The target is an RNA helicase HrpA C-terminal domain-containing protein from Francisella.

Target sequence: MHYSVSFVKKIPLNFIELFTAVRNELNELFTDNYLSQPMIYLQRYKYYIQALENRLDKAKLNLQRDRIYQLEADELKAKLAKKLVTKHLSTGDEEVTKIRFLIKELWISWYLQNVKTSESVSVKKILVYINQI

Starting binder: MKKEYIRELLEIVRNVNKRGKKEIKEVVEEADEKVDEVDEDDEDIADKIDKLIKKVEKFAKKNKKNSIPYSLLKIVLKLFKRFYEEILKEEE

Structure prediction before any mutation:
Amino acid sequence: MHYSVSFVKKIPLNFIELFTAVRNELNELFTDNYLSQPMIYLQRYKYYIQALENRLDKAKLNLQRDRIYQLEADELKAKLAKKLVTKHLSTGDEEVTKIRFLIKELWISWYLQNVKTSESVSVKKILVYINQI
Amino acid sequence: MKKEYIRELLEIVRNVNKRGKKEIKEVVEEADEKVDEVDEDDEDIADKIDKLIKKVEKFAKKNKKNSIPYSLLKIVLKLFKRFYEEILKEEE
């Protein structure tokens, strides 16, 4: 592992990976056109952000579990992206948008368990939804 | 690089405030310009981020309009302050 001054000063190297992952999840929420999303999803942004905030606290206690969570979320994103290509669907498709935000709901289920998810959500359930489109 | 990391955080604030007040937009653009002028000293960058956070928090407090961008801006600024504190400084 190389300590790079380009990222941080005075934090452990393994936390750099966590901060990078959280920043990337925030970038996905706050795209240039994020306000054009349906209101039903915009109203839940506060919970998506709160889950990421709690992730910073809780993931430090078990970074390996957090890496697995991020890998699972990223695999779902990759499978959805492949379905878009194969089925010639736009990113604005109604079912694609629903699934994209169900992936964000996973972070609520993992790190903000006192908040009810928009529907029952798991990696397995989301895979089923992706396969059905 | 720390400059690139700071710029990505500023981009998130810019996107949250896309339809927000020009005063916040001006603070973000000023901070973006000053990132280019700062040497690689972590203390200079950290001080500028802290001042940006404080200016935007003061403006968000004065905005009584209950709209999704401003409610989200408050939450994102809290998280941005956490990034600043965790990345650049340890808590005592």
């Amino acid at each position: 592992m190389h300590y790079s001054v380009s990222f941080v000063k005075k934090i452990p190297l393994n936390f750099i990976e966590l901060f990078t992952a959280v920043r990337n999840e925030l970038n996905e929420l706050f795209t240039d056109n994020y306000l054009s999303q349906p209101m039903i999803y915009l109203q839940r942004y506060k919970y998506y952000i709160q889950a990421l905030e709690n992730r910073l606290d809780k993931a430090k206690l078990n970074l390996q579990r957090d890496r697995i969570y991020q890998l699972e979320a990223d695999e779902l994103k990759a499978k959805l992206a492949k379905k878009l290509v194969t089925k010639h669907l736009s990113t604005g498709d109604e079912e694609v948008t629903k699934i994209r935000f169900l992936i964000k709901e996973l972070w609520i289920s993992w790190y903000l368990q006192n908040v009810k998810t928009s529907e029952s959500v798991s990696v397995k359930k989301i895979l089923v939804y992706i396969n059905q489109i | 690089m720390k400059k690139e990391y700071i710029r990505e955080l500023l981009e998130i604030v810019r996107n949250v405030n896309k339809r927000g007040k020009k005063e916040i937009k001006e603070v973000v653009e000023e901070a973006d310009e000053k990132v280019d002028e700062v040497d690689e000293d972590d203390e200079d960058i950290a001080d500028k981020i802290d001042k940006l956070i404080k200016k935007v928090e003061k403006f968000a407090k004065k905005n009584k309009k209950n709209s999704i961008p401003y409610s989200l801006l408050k939450i994102v600024l809290k998280l941005f302050k956490r990034f600043y504190e965790e990345i650049l400084k340890e808590e005592e």

All structures and binding effects here are computed predictions, not experimental measurements.

## Step 1

The binder containing K2->L/K18->N/L79->V/E86->Q is predicted to bind more loosely than the starting design, which remains the current lead. No reliable complex emerges, so we can only reason from the old contacts. In the binder's fourth helix, L79 rests against target L26 and E53, and E86 pairs with target K60. Valine has less reach and glutamine no charge, so either could contribute.

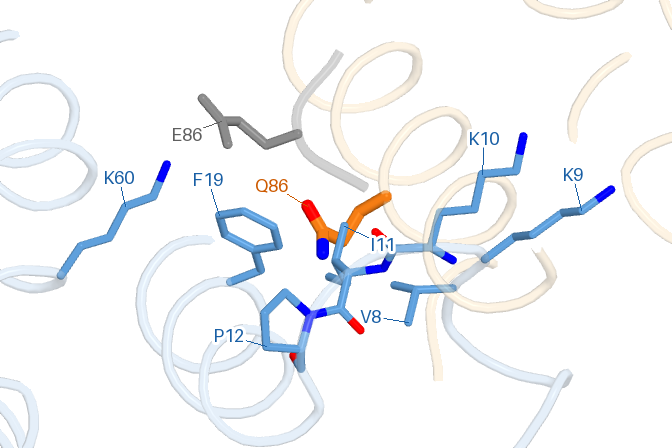
E86->Q, overlaid on the earlier pose near target F19 and K60, with the old side chain gray, the new one orange and target residues blue. These views use one predicted model apiece and draw its polar contacts as dashes; the description keeps to bonds found in a majority of the models.

## Step 2

If we introduce K18->P/I75->L, we see tighter predicted binding, and this becomes the current lead. Binder loop residue 18 goes from lying against target D32 to just grazing D32 and L35. Leucine at 75 keeps isoleucine's partners, target K46 and I49, while binder L79 gains target L56. Proline may stiffen the loop and leucine suits a helix, but their effects cannot be separated.

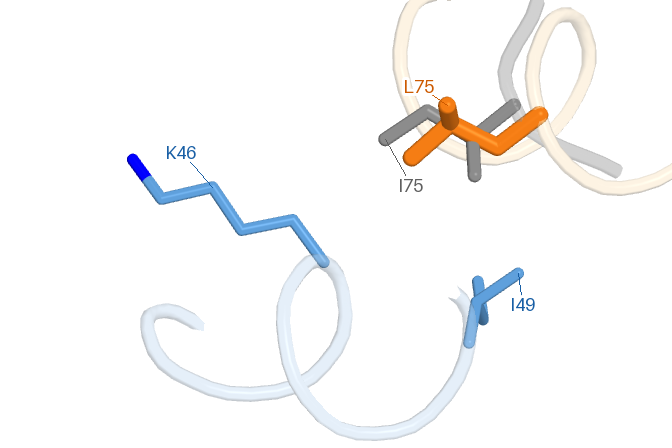
I75->L beside target K46 and I49.

## Step 3

If E8->F/E90->Q is made, binding is likely to be poorer, so we keep the current lead. Phenylalanine in the binder's first helix still meets target R23 but cannot form the glutamate's salt bridge. Residue 90 moves from target P12 to F15, and binder E86 comes near the like-charged target D57. These electrostatic changes may outweigh a new bridge from binder R82 to target E53.

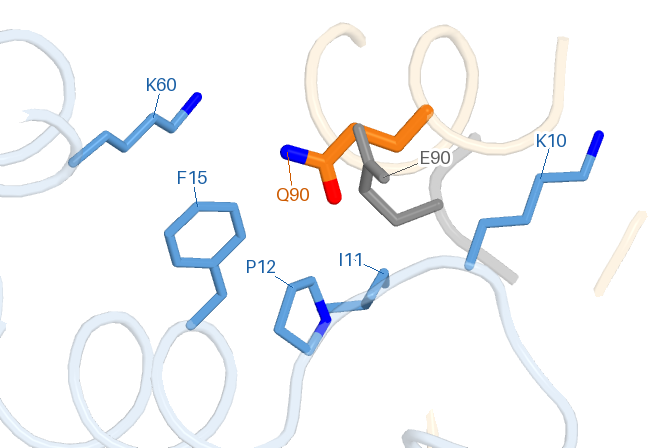
E90->Q near target P12 and F15, with the old binder overlaid on the new pose.

## Step 4

As far as predicted binding goes, E8->K/R19->H/L79->F/I87->R is strongly detrimental and is dropped. The model cannot place this binder convincingly. Lysine puts a positive charge where glutamate paired with target R23, and arginine replaces a hydrophobic contact with target F19. Both are plausible liabilities, and they obscure any effect of the ring at 79.

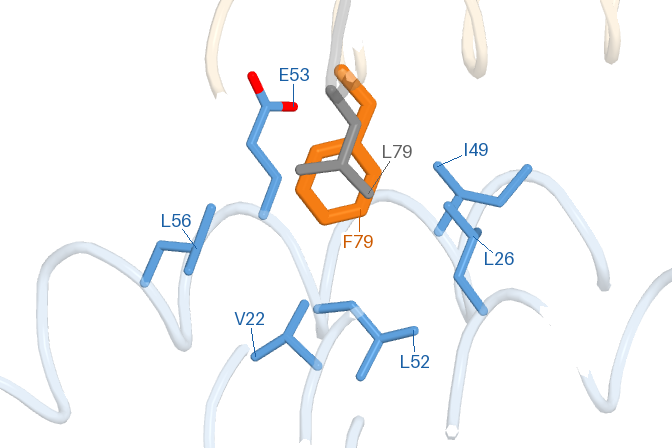
L79->F among target L26, E53 and L56.

## Step 5

The modelled grip of the I12->P/L79->I/F83->K/E90->N variant loosens sharply, and we discard it. Again there is no trustworthy pose. Proline probably disrupts the first helix where isoleucine met target L26 and N27. Lysine brings charge to the largely greasy patch that binder F83 covered, including target F19, V22 and L56.

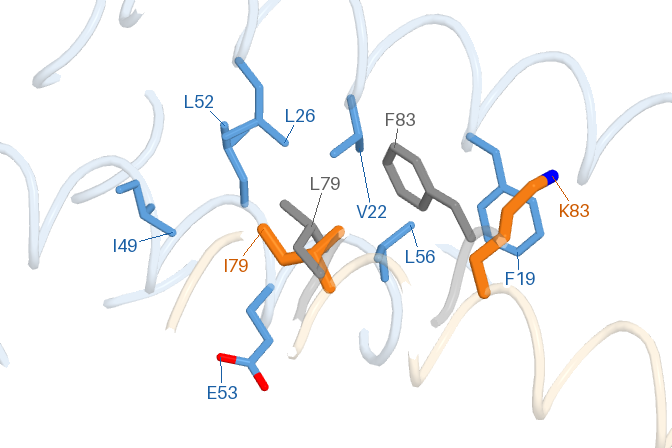
L79->I/F83->K facing target F19, V22, L26 and L56.

## Step 6

The sequence containing R19->K/P69->N is predicted to bind more loosely, leaving the current lead in place. Neither side chain at binder position 19 holds a steady contact. Binder P69, however, sits against target L35, whereas asparagine only brushes Y34 and L35. A polar amide is presumably the poorer partner for that leucine.

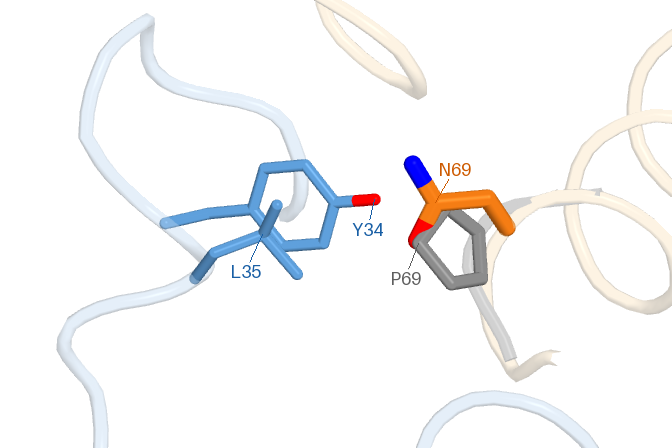
P69->N beside target Y34 and L35.

## Step 7

Introducing N15->K/V16->I/E86->I/I87->V gives tighter predicted binding and a new current lead. Binder residue 15 loses its hydrogen bond to the target F30 backbone, while residue 16 keeps its contacts with target F30 and Y34. Isoleucine at 86 gives up the bridge to target K60 but spans F19 and L56, and valine at 87 adds target I11 to F19. Broader hydrophobic coverage seems to repay the lost polar bonds.

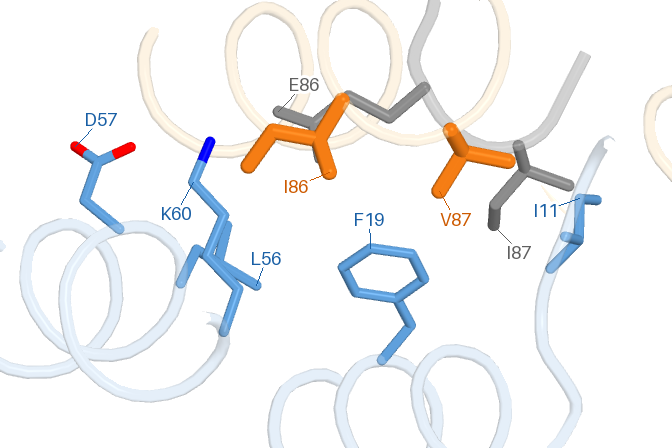
E86->I/I87->V near target I11, F19, L56 and K60.

## Step 8

With M1->E/L79->D, binding is likely to be much poorer, and neither mutation is kept. No dependable complex is found. Binder M1 has no steady partner here, but L79 nestles among target V22, L26, L52, E53 and L56. Aspartate would bury a charge in that mostly hydrophobic pocket, beside an acid, making it the likelier cause.

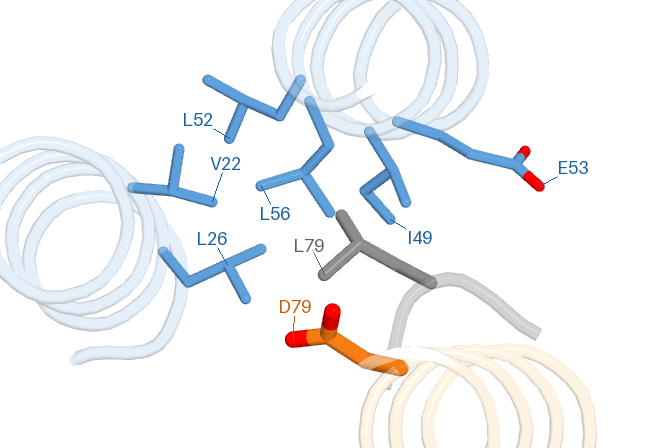
L79->D, overlaid on the earlier pose among target V22, L26, L52, E53 and L56.

## Step 9

For predicted binding, L72->R/L75->Y/V87->Q is very detrimental, so the current lead stands. The pose is unresolved, but all these positions make hydrophobic contacts in the lead: 72 with target F30, Y45 and I49, 75 with I49 and the K46 side chain, and 87 with I11 and F19. Larger, more polar replacements probably fit badly, particularly arginine near target K46.

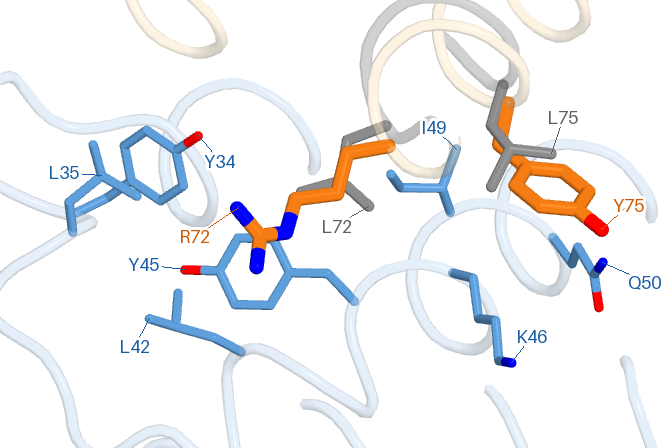
L72->R/L75->Y near target Y45, K46 and I49.

## Step 10

The predicted grip of the Y5->I/A46->I/I68->F/E91->Q variant tightens, and we carry it forward. At the start of the fourth helix, residue 68 keeps target L42 and swaps M39 for L35, a leucine pair well suited to an aromatic ring. Binder residues 5 and 91, previously unengaged, now skim target F19 and meet target K9, respectively; 46 stays out of contact. No single mutation can claim the gain.

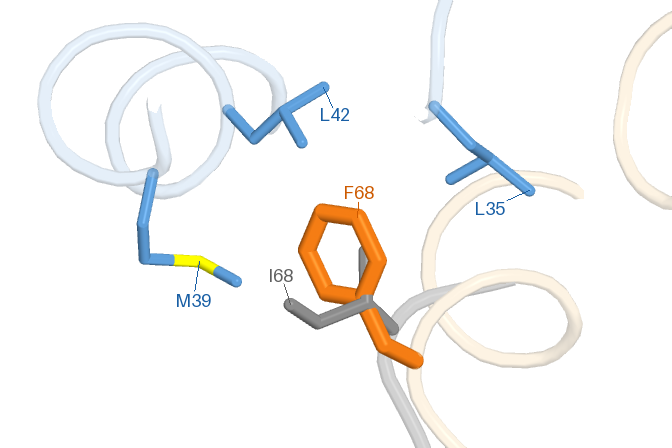
I68->F beside target L35, M39 and L42.

## Step 11

The sequence containing M1->W/L79->F/R82->H is predicted to bind far more loosely and is set aside. Tryptophan finds target F7, and phenylalanine keeps the leucine's neighbours. Histidine at 82 replaces the salt bridge to target D57 with a hydrogen bond, while binder F68 loses target L35 and binder L72 loses target F30. The weaker pairing and loosened packing could both matter.

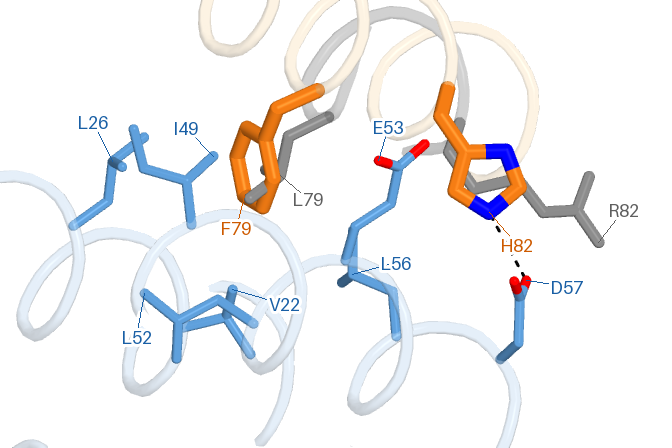
L79->F/R82->H near target L26, E53, L56 and D57.

## Step 12

If we introduce I12->F/F83->M, the model shows tighter binding, giving us a new current lead. Binder residue 12 extends from target L26 alone to N27 and F30 as well. Flexible methionine at 83 keeps target F19 and adds V22 and L56. Both appear to fill the hydrophobic surface better, and binder K15 gains a hydrogen bond to target N27.

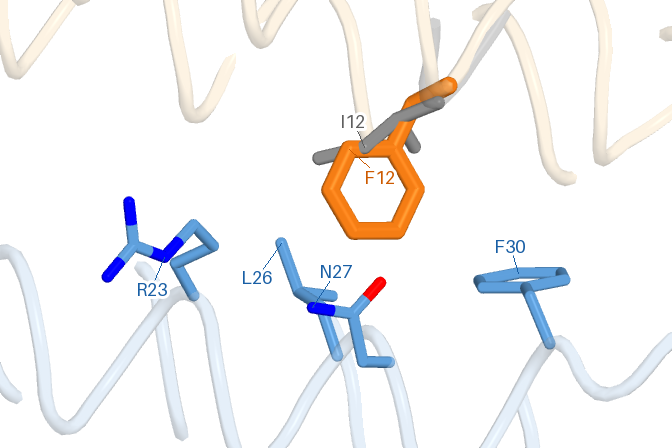
I12->F against target L26, N27 and F30.

## Step 13

If M1->G/E90->A is made, binding is expected to be poorer, so both are rejected. Binder M1 by now lies across target I11, I16 and F19, and glycine forfeits all of that. Alanine at 90 leaves target F15 and scarcely reaches P12, and binder I5 loses target F19. Shortening these side chains apparently uncovers useful hydrophobic surface.

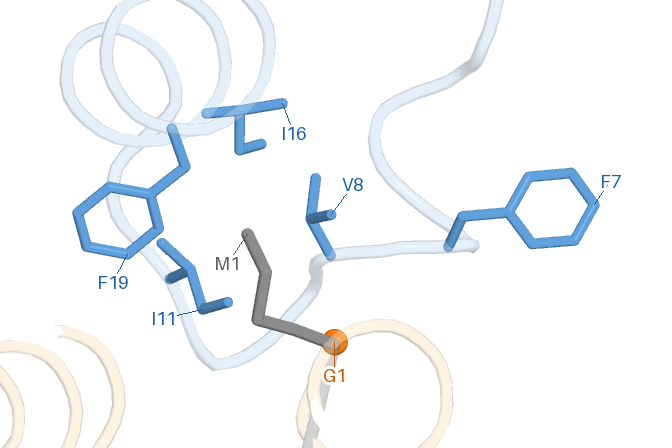
M1->G near target I11, I16 and F19.

## Step 14

As far as predicted binding goes, F12->W/K15->R/L79->F/I86->M is roughly neutral, and the current lead is retained. Binder positions 12, 79 and 86 keep their partners. Arginine adds hydrogen bonds to the target backbone at N27 and F30, but binder M1 loses target I11 and I16, so gains and losses may cancel. Phenylalanine at 79 is evidently tolerable here, which cautions against blaming it alone in steps 4 and 11.

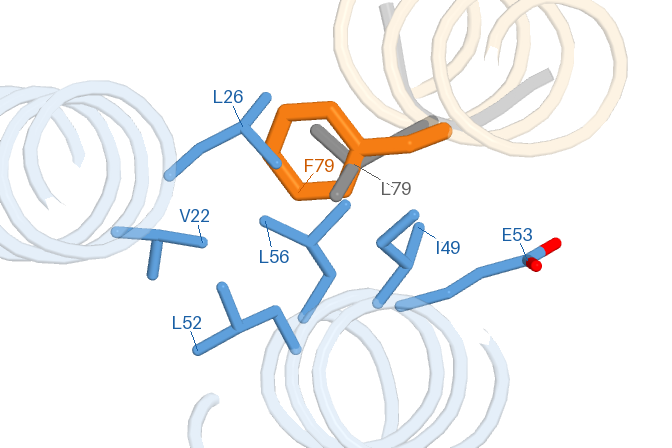
L79->F among target V22, L26, L52 and L56.

## Step 15

The computed grip of the K15->N/L72->I/L75->A/R82->E variant loosens greatly, and it goes no further. Binder residue 15 loses its hydrogen bond to target N27, 72 loses target I49, and 75 loses target K46. Glutamate at 82 turns the bridge to target D57 into a like-charge encounter. That reversal, together with thinner packing, plausibly explains the drop.

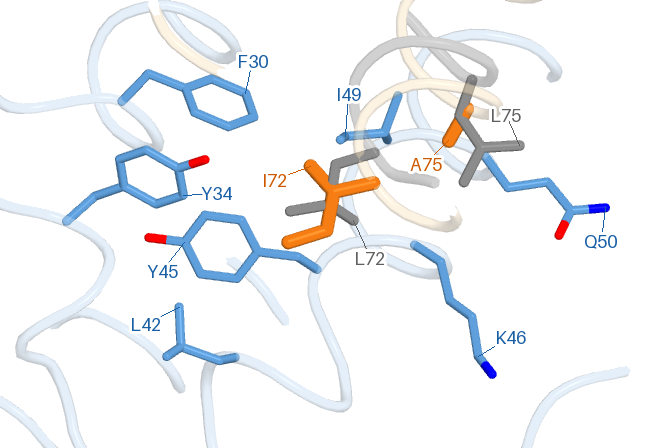
L72->I/L75->A near target F30, Y45, K46 and I49.

## Step 16

The sequence containing E8->V/E40->I/F80->Y is predicted to bind more tightly and becomes the current lead. Valine stays against target R23 without a salt bridge, but binder E11 now supplies one, so the acid need not sit at position 8. Tyrosine keeps phenylalanine's contact with target L26, residue 40 has no steady partner, and binder I86 gains target F15. These contacts do not clearly explain the improvement.

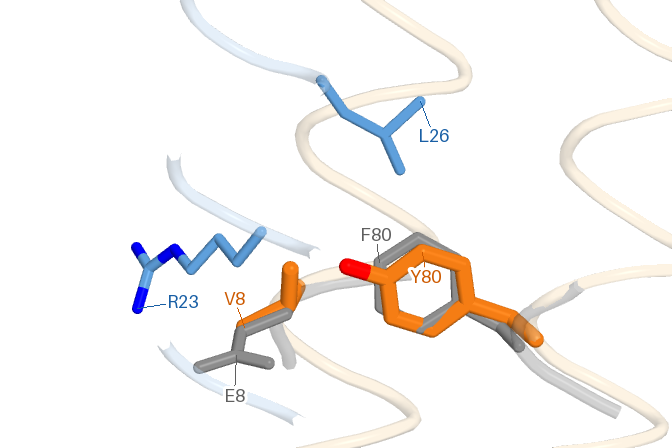
F80->Y/E8->V beside target L26 and R23.

## Step 17

If we introduce E11->M/V76->F/R82->F/E92->K, we see much looser predicted binding, so the current lead holds. The binder shifts, losing the bridges from its E4 and E11 to target R23 and from R82 to target D57. Phenylalanine at 76 trades target F30 and I49 for L26. The ring at 82 finds target F15, L18 and F19, but that new packing apparently cannot make up for the losses.

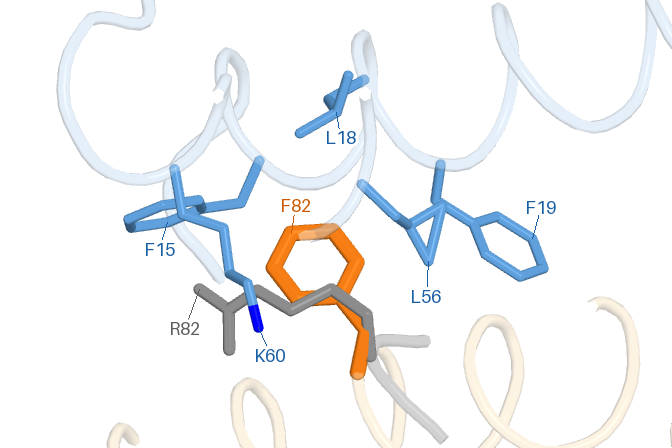
R82->F near target F15, L18, F19 and L56, with the old binder overlaid on the new pose.

## Step 18

With V8->M/L75->V/R82->K/Q91->E, binding is likely to be poorer, and none is adopted. Methionine still meets target R23, and lysine preserves the bridge to target D57. However, the shorter valine at 75 loses target K46, binder E4 loses its bridge to target R23, and binder I16 its backbone hydrogen bond with target Y34. Keeping the charge at 82 is not enough in this combination.

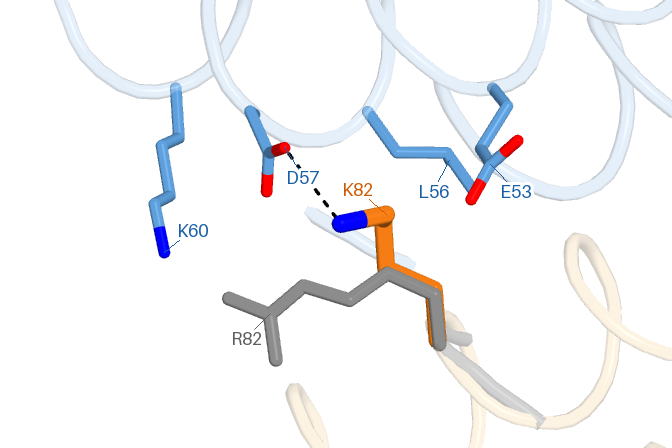
R82->K near target E53, L56 and D57.

## Step 19

For predicted binding, M1->G/D42->V/Q91->N is detrimental and is not kept. Glycine again gives up target I16 and F19. The binder repositions, with valine reaching target F7 and asparagine bonding to the target K10 backbone, while binder E4 and E11 both release target R23. The parallel with step 13 suggests that methionine helps, though neither step isolates it.

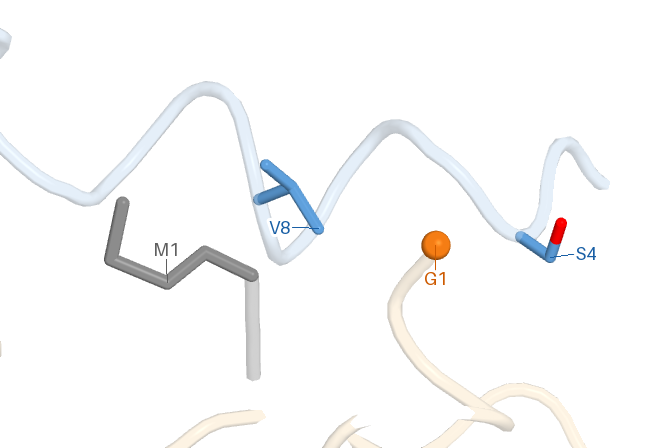
M1->G near target S4 and V8, with the old binder overlaid on the new pose.

## What the target wants

The best design is the lead from step 16, which accumulates the mutations of steps 2, 7, 10, 12 and 16. It is predicted to bind far better than the starting design, with a confidently modelled interface.

Final binder: MKKEIIRVLLEFVRKINPRGKKEIKEVVEEADEKVDEVDIDDEDIIDKIDKLIKKVEKFAKKNKKNSFPYSLLKLVLKLYKRMYEIVLKEQE

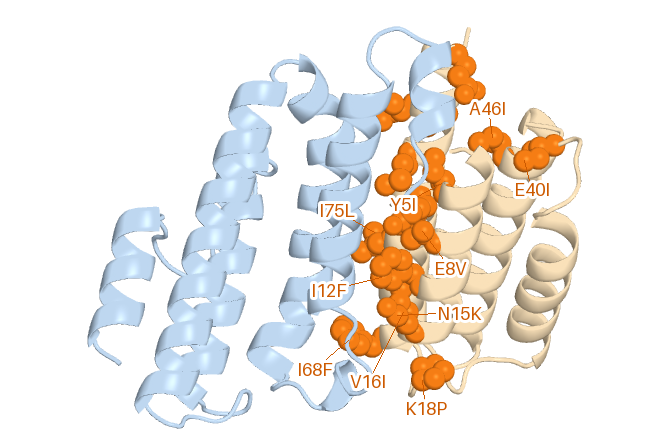
The final complex, with the target pale blue, the binder pale orange and side chains that differ from the start as orange spheres.

The predictions favor a continuous hydrophobic face along the binder's fourth helix. Its F68 and P69 cover target L35; L72, L75 and V76 surround target I49; L79 fills the pocket formed by target V22, L26, L52 and L56; and M83, I86 and V87 cover target F15, F19 and L56. From the first helix, they favor an aromatic at 12 and isoleucine at 16 against target F30, with the terminal methionine over target I16 and F19.

Around that face, the favored designs offer complementary charges: acids at binder positions 4 and 11 for target R23, and arginine at 82 for target D57. Since mutations were always made in groups, individual preferences remain inferences. The predictions argue against charged or polar residues at 69, 72, 79, 83 and 87, shrinking 1 or 75, proline at 12, and losing the positive charge at 82.